# A minibinder against carbon monoxide dehydrogenase subunit G

The target was carbon monoxide dehydrogenase subunit G from Nitrososphaerota, or possibly one domain of it.

Target sequence: MLLQGKFKLEKDVETVWRFVSDPAKVIECAPGLQSYTVSEGKRVSASVKVKIGFISSVFQTNSMMKSEDPAGHSASLELTGSGSGSAFHGLVAIKVTGNNSSSEVAWEANVSVSGPLGSLARPLIEGNVKKIVDQLFDCVKGKLS

The site combined a stretch of strand and loop with a nearby helix, and the binder was a helical protein of 68 residues.

Starting binder: SLRDELKRLYQQAKAKFERLIANAPSGKSRREYEAELRFVTDQALVALDEDDEKDIKEMSEELRKFLQ

Predicted starting complex, target first:
Amino acid sequence: MLLQGKFKLEKDVETVWRFVSDPAKVIECAPGLQSYTVSEGKRVSASVKVKIGFISSVFQTNSMMKSEDPAGHSASLELTGSGSGSAFHGLVAIKVTGNNSSSEVAWEANVSVSGPLGSLARPLIEGNVKKIVDQLFDCVKGKLS
Amino acid sequence: SLRDELKRLYQQAKAKFERLIANAPSGKSRREYEAELRFVTDQALVALDEDDEKDIKEMSEELRKFLQ
């Protein structure tokens, strides 16, 4: 499934880029985060309680940076996770545009979900993931204030 | 009650899953249905344990769709 969105911040593009391109900083804004560790190569492993509507499950997740273009302020990463008999795999791309006073983060995710979550709850996932991502970016905004 | 309604819908969903499992065309399909039943069971238990009225209503709605 393909998901996308945009989030505006009143901060210069370089400050926003340095924050959102660092998974170790972004993970602290994940809703439901229980614990995480950071490894070489901007790899993050985390335990996250995922709440999507009535669905509540703990996922063990991993992220790995796939590509980074600091000059173009774009990056991609691979996300995987498993829990409650289900698994997900996502390819996430971000791009930050803006100037010295304001920025916009455009994000895009191509996600596959296997197991019961994928077969029973796809519409609920699609309807609620944007809310979760909005919560994440609200936290980022607060950290950059 | 909202709790009683969710419990009723869950029992109907369980019965439907048991029929799907019994009639599964392959071992792989059977295991998939079993995993789905476990997932539904776990989520119903969580909703009832937390006694979250919104979650109970939302899960009941999804179970009604499944049973149609």
């Amino acid at each position: 499934m393909l998901l996308q969105g945009k989030f505006k911040l009143e901060k210069d593009v370089e400050t926003v880029w340095r924050f959102v391109s660092d998974p170790a900083k972004v993970i602290e804004c994940a809703p439901g985060l229980q614990s995480y560790t950071v490894s070489e190569g901007k790899r993050v492993s985390a335990s996250v309680k995922v709440k999507i509507g009535f669905i509540s499950s703990v996922f063990q997740t991993n992220s790995m940076m796939k590509s980074e273009d600091p000059a173009g302020h774009s990056a991609s990463l691979e996300l995987t996770g498993s829990g409650s008999g289900s698994a997900f795999h996502g390819l996430v791309a971000i791009k930050v545009t803006g100037n010295n006073s304001s920025s916009e983060v455009a994000w895009e995710a191509n996600v596959s979900v296997s197991g019961p979550l994928g077969s029973l709850a796809r519409p609920l996932i699609e309807g609620n993931v944007k809310k979760i991502v909005d919560q994440l970016f609200d936290c980022v905004k607060g950290k950059l204030s | 009650s909202l709790r009683d309604e969710l419990k009723r819908l869950y029992q109907q969903a369980k019965a439907k899953f048991e029929r799907l499992i019994a009639n599964a065309p392959s071992g792989k399909s059977r295991r998939e249905y079993e995993a789905e039943l476990r997932f539904v069971t776990d989520q119903a238990l969580v909703a009832l344990d937390e006694d979250d009225e919104k979650d109970i209503k939302e899960m009941s709605e999804e179970l009604r769709k499944f049973l149609q």

Binder helix 2 lay across Pro116, Leu117, Ser119 and Leu120 of the target helix and reached the target segment from Lys49 to Ser57. Binder helix 3 faced Lys51, Gly53 and Phe54 in that segment. All complexes were modeled, so the contacts and binding outcomes are predictions, not measurements. Each mutant was made from, and compared with, the best design up to that point, called the baseline.

## The binder loop and helix 3

A24P replaced a binder loop alanine that had no lasting contact with the target. With this change, the modeled binder appeared to bind about as tightly as before. Proline made no contact either, and any stiffening of the loop brought no evident benefit, so alanine stayed.

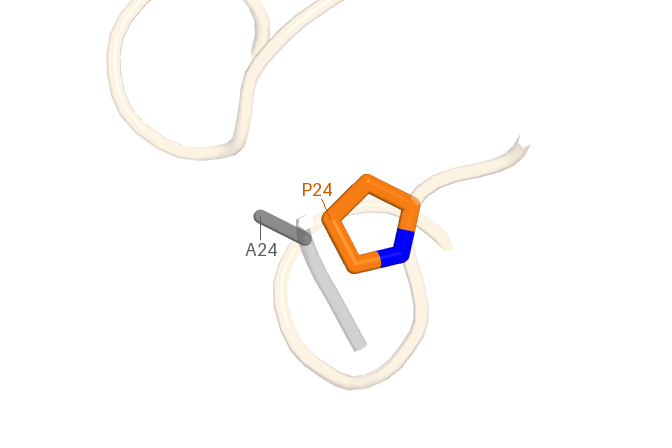
Close-up of A24P, with the old side chain gray and the new one orange; target residues, blue in close-ups, are too distant to be drawn here. Only one of the repeated predictions is pictured each time, with dashes for its possible hydrogen bonds; only those that persist from model to model count as bonds in the text.

E62F changed a helix 3 glutamate that rested against target Phe54. The variant was predicted to bind far more avidly and became the baseline. The new ring touched target Leu120 as well as Phe54, probably joining these hydrophobic surfaces where a carboxylate had been a poor match.

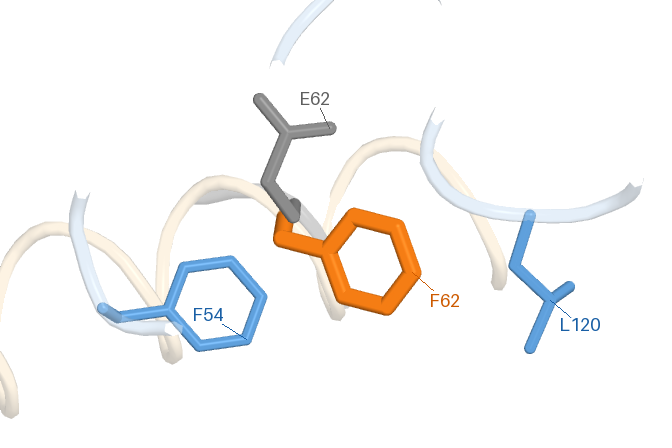
E62F with target Phe54 and Leu120.

M59R replaced another helix 3 residue lying against target Phe54. Its predicted effect was a large reduction in binding, and methionine was retained. The mutant could not be placed reliably on the target, leaving its contacts unknown. A charge may be costly to bury beside the aromatic ring.

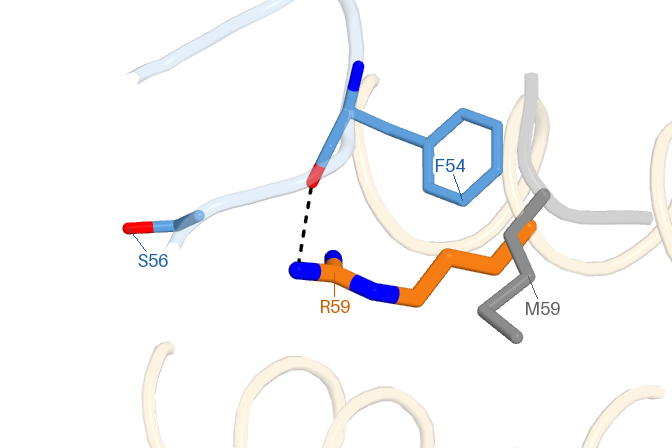
M59R with target Phe54 and Ser56.

## Helix 2

A35V altered a helix 2 alanine that touched target Pro116. The binder bearing it was predicted to engage the target less tightly than the baseline and was set aside. Valine still met Pro116, so no lost contact explained the result. Its branching next to the backbone may have suited this helical position poorly.

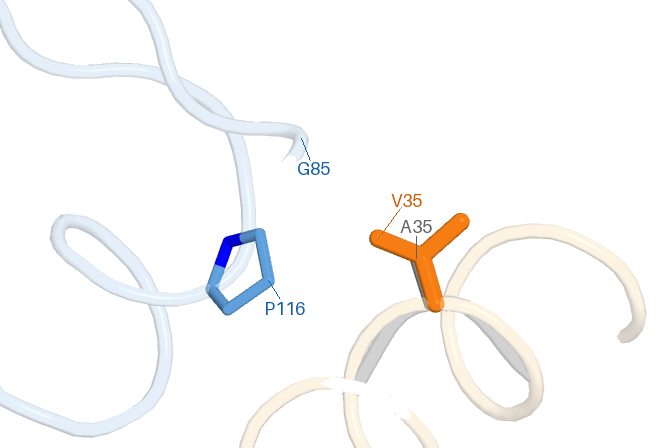
A35V with target Gly85 and Pro116.

A44F replaced a helix 2 alanine with no persistent target contact. Once it was made, the binder was expected to grip more tightly, and the change joined E62F in the baseline. Phenylalanine also lacked a steady partner on the target, so the contacts did not explain the gain. Better packing within the binder is one possibility.

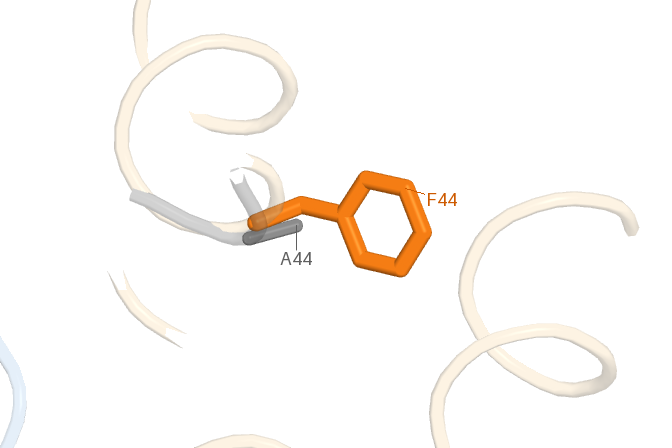
A44F, with no target residue near enough to draw.

E36I removed a helix 2 glutamate that lay against target Pro116 and Leu120 and hydrogen-bonded to Ser119. The computed interaction lost a great deal of strength, so glutamate stayed. Isoleucine preserved the nonpolar contacts, but its side chain could not bond to the serine hydroxyl, a likely cause of the loss.

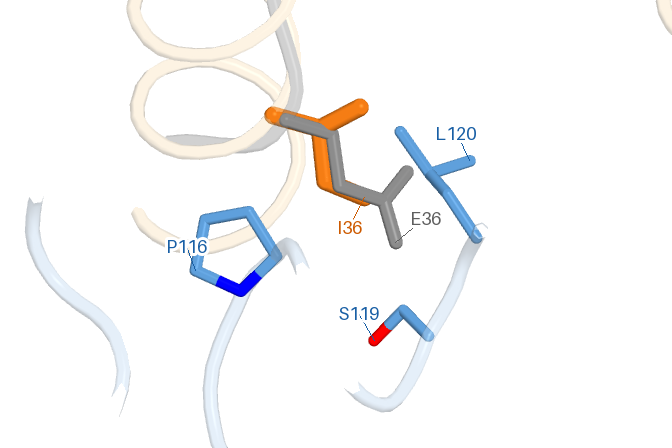
E36I with target Pro116, Ser119 and Leu120.

## The periphery and the target helix

K54D reversed the charge of a helix 3 lysine that made no sustained contact with the target. With K54D, the modeled binder appeared to bind about as tightly as the baseline, which was unchanged. Aspartate found no partner either, suggesting that charge mattered little here.

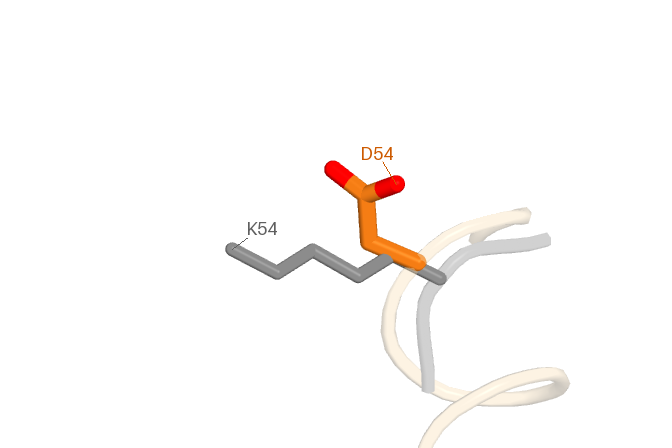
K54D, with no target residue within drawing range.

P25A replaced a binder loop proline outside the interface. The variant was predicted to bind about as well as the baseline and was not carried forward. Alanine also stayed clear of the target, and the proline's rigidity seemed dispensable.

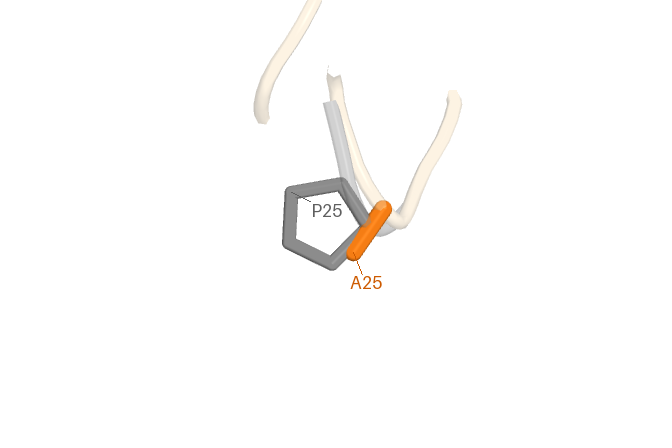
P25A, with no target residue close enough to show.

E36Y returned to the binder glutamate that touched target Pro116 and Leu120 and bonded to Ser119. What it did to predicted binding was reduce it, and glutamate was kept. Tyrosine maintained those contacts, including a hydrogen bond to Ser119, which may be why it cost less than isoleucine. The remaining deficit was not evident from the contacts, but could reflect the ring's bulk or the missing charge.

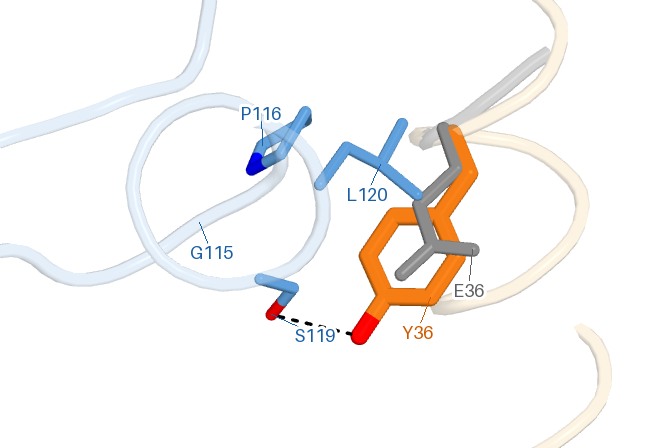
E36Y with target Gly115, Pro116, Ser119 and Leu120.

## Helix 3 opposite target Phe54

D55Q changed a binder aspartate that formed a salt bridge with target Lys51 and touched Phe54. The binder bearing it was predicted to engage the target about as tightly as the baseline, so aspartate remained. Glutamine gave up the bridge but stayed against Phe54 and hydrogen-bonded to its backbone. Elsewhere, binder Glu50 paired with target Lys51, binder Phe39 reached target Phe54 and Ser84, and binder Gln43 left target Ile55. These shifts may have offset one another.

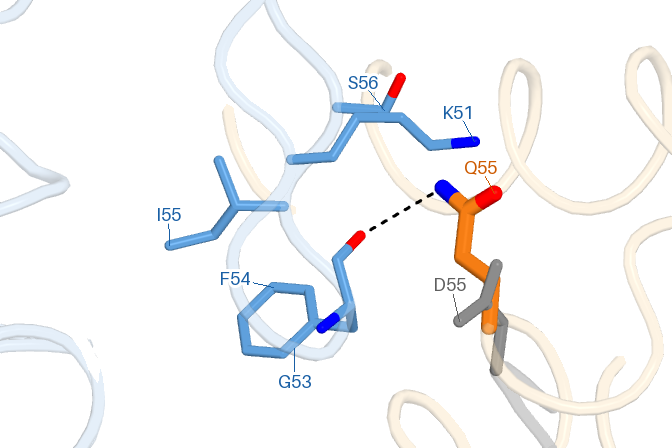
D55Q with target Lys51, Gly53, Phe54, Ile55 and Ser56.

F62L replaced the binder ring spanning target Phe54 and Leu120. Once it was made, the binder was expected to grip more loosely, and phenylalanine stayed. Leucine touched only Phe54, suggesting that this position needed the reach to Leu120 as well as hydrophobic character.

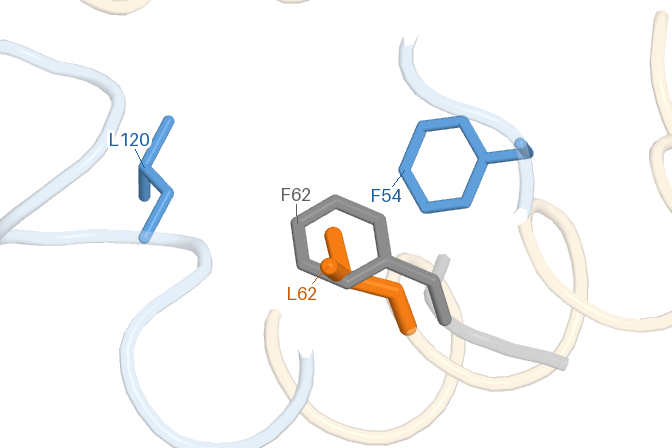
F62L with target Phe54 and Leu120.

M59V shortened the binder methionine beside target Phe54. The computed interaction lost much of its strength, and the change was dropped. Valine still touched Phe54, but binder Asp55 no longer did. Together with the arginine result, this suggested that a long, flexible, uncharged side chain supported the fit around the target ring.

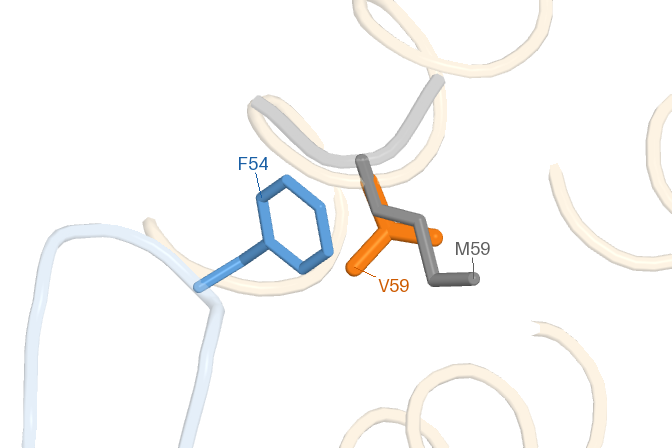
M59V with target Phe54.

## Around target Pro116 and the target loop

A35M lengthened the binder alanine facing target Pro116. With methionine, the modeled binder appeared to bind about as tightly, and the baseline stood. The side chain touched target Gly85 as well as Pro116, without evident benefit. Size alone therefore seemed an unlikely explanation for valine's penalty.

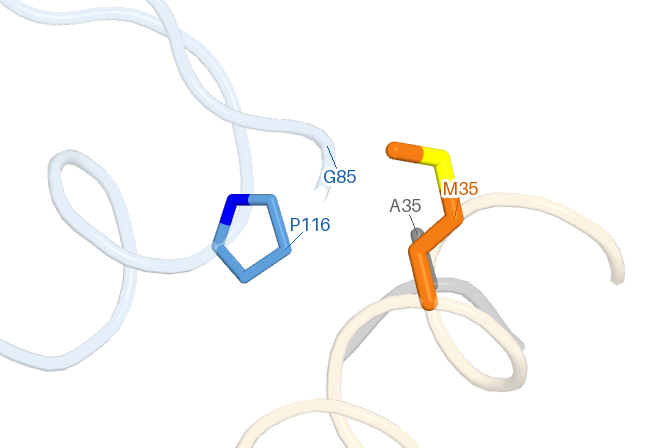
A35M with target Gly85 and Pro116.

E58Q neutralized a helix 3 glutamate that leaned on target Phe54 and hydrogen-bonded to its backbone. The variant was predicted to bind about as well as the baseline and was not adopted. Glutamine kept these interactions and also touched target Gly53, implying that a neutral amide could serve in place of the carboxylate.

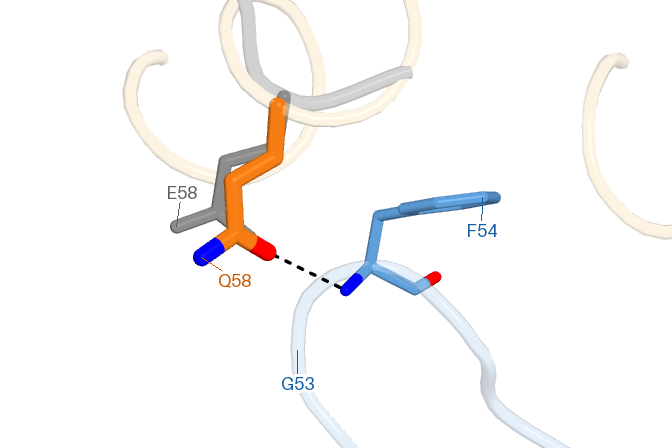
E58Q with target Gly53 and Phe54.

A35G removed the binder methyl group that met target Pro116. It did essentially nothing to predicted binding, and alanine stayed. Glycine only grazed Pro116, so that contact probably contributed little. With both smaller and longer residues tolerated, valine's branched shape remained the likeliest source of its trouble.

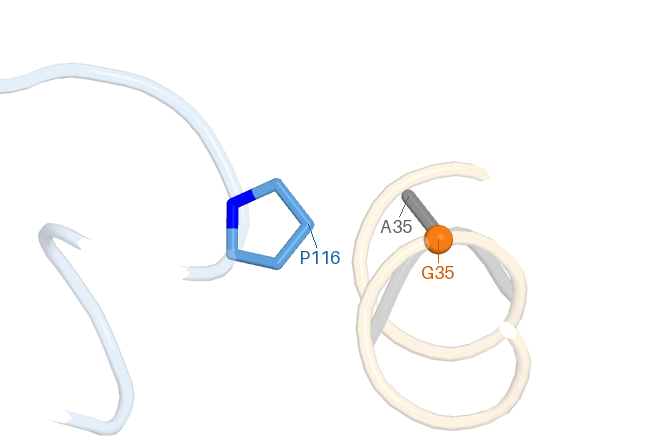
A35G with target Pro116.

## Helix 2 along the target strand and helix

V46Y enlarged a binder valine that just brushed target Ser56. The binder bearing it was predicted to engage the target about as tightly as the baseline, which was retained. Tyrosine lay against Ser56 and hydrogen-bonded to target Lys49, while binder Glu50 lost its salt bridge to that lysine. The exchange may have been roughly even.

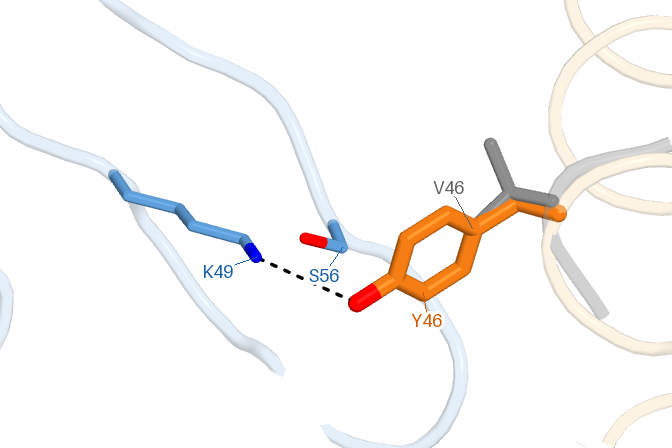
V46Y with target Lys49 and Ser56.

E36L again replaced the binder glutamate that bonded to target Ser119 and touched Pro116 and Leu120. Once it was made, the binder was expected to grip far more loosely, and the change was discarded. Like isoleucine, leucine kept the nonpolar contacts and lost the hydrogen bond. Similar losses from differently branched side chains pointed to the missing polar group more than to shape.

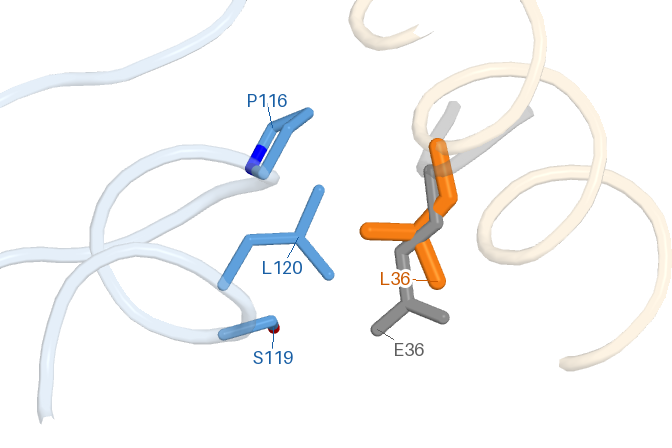
E36L with target Pro116, Ser119 and Leu120.

A47V enlarged a helix 2 alanine that had no stable target contact. The computed interaction gained strength, and this mutant became the baseline. Valine reached target Phe54, although the salt bridge between binder Glu50 and target Lys49 disappeared. Added nonpolar cover on the ring probably outweighed that ion pair.

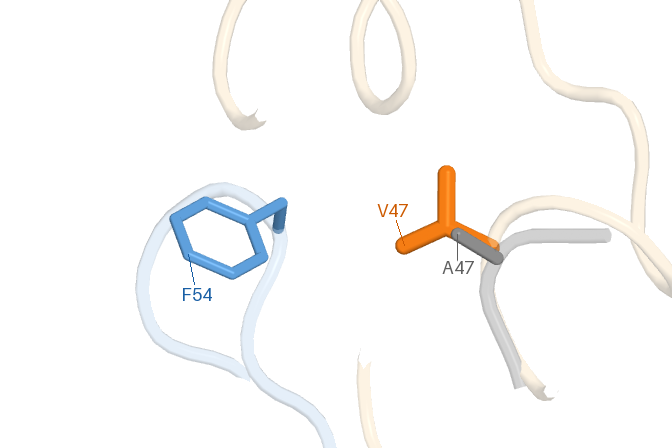
A47V with target Phe54.

## The whole interface

The best design combined E62F, A44F and A47V. It was predicted to bind far better than the starting binder, and its interface was modeled with confidence.

Final binder: SLRDELKRLYQQAKAKFERLIANAPSGKSRREYEAELRFVTDQFLVVLDEDDEKDIKEMSEFLRKFLQ

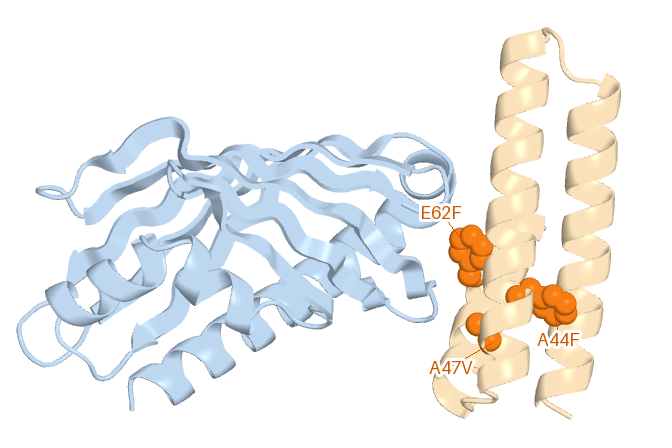
The final complex, with the target pale blue, the binder pale orange and the side chains that differ from the start as orange spheres.

The predictions favored a binder that surrounds target Phe54 with nonpolar side chains: valine at position 47, methionine at 59 and, at 62, an aromatic ring that also reaches target Leu120. They disfavored leucine at 62 and strongly disfavored arginine or valine at 59. Phenylalanine at 44 was preferred to alanine, despite making no steady target contact.

Against the target helix, the predictions favored glutamate at binder position 36, where it hydrogen-bonded to target Ser119. Aliphatic replacements were very costly, and tyrosine also fell short. Position 35 accepted glycine, alanine or methionine, but was penalized with valine. Binder Phe39, against target Ile55, Pro116 and Leu120, and binder Gln43, bonded to target Ser57 and the Ser56 backbone, also belonged to the interface, though neither was varied.

The models were more permissive at binder positions 55 and 58, where glutamine could replace either acid, and showed little response to the changes at 24, 25, 46 and 54. Overall, they favored close hydrophobic packing around target Phe54 while preserving the glutamate's bond to target Ser119.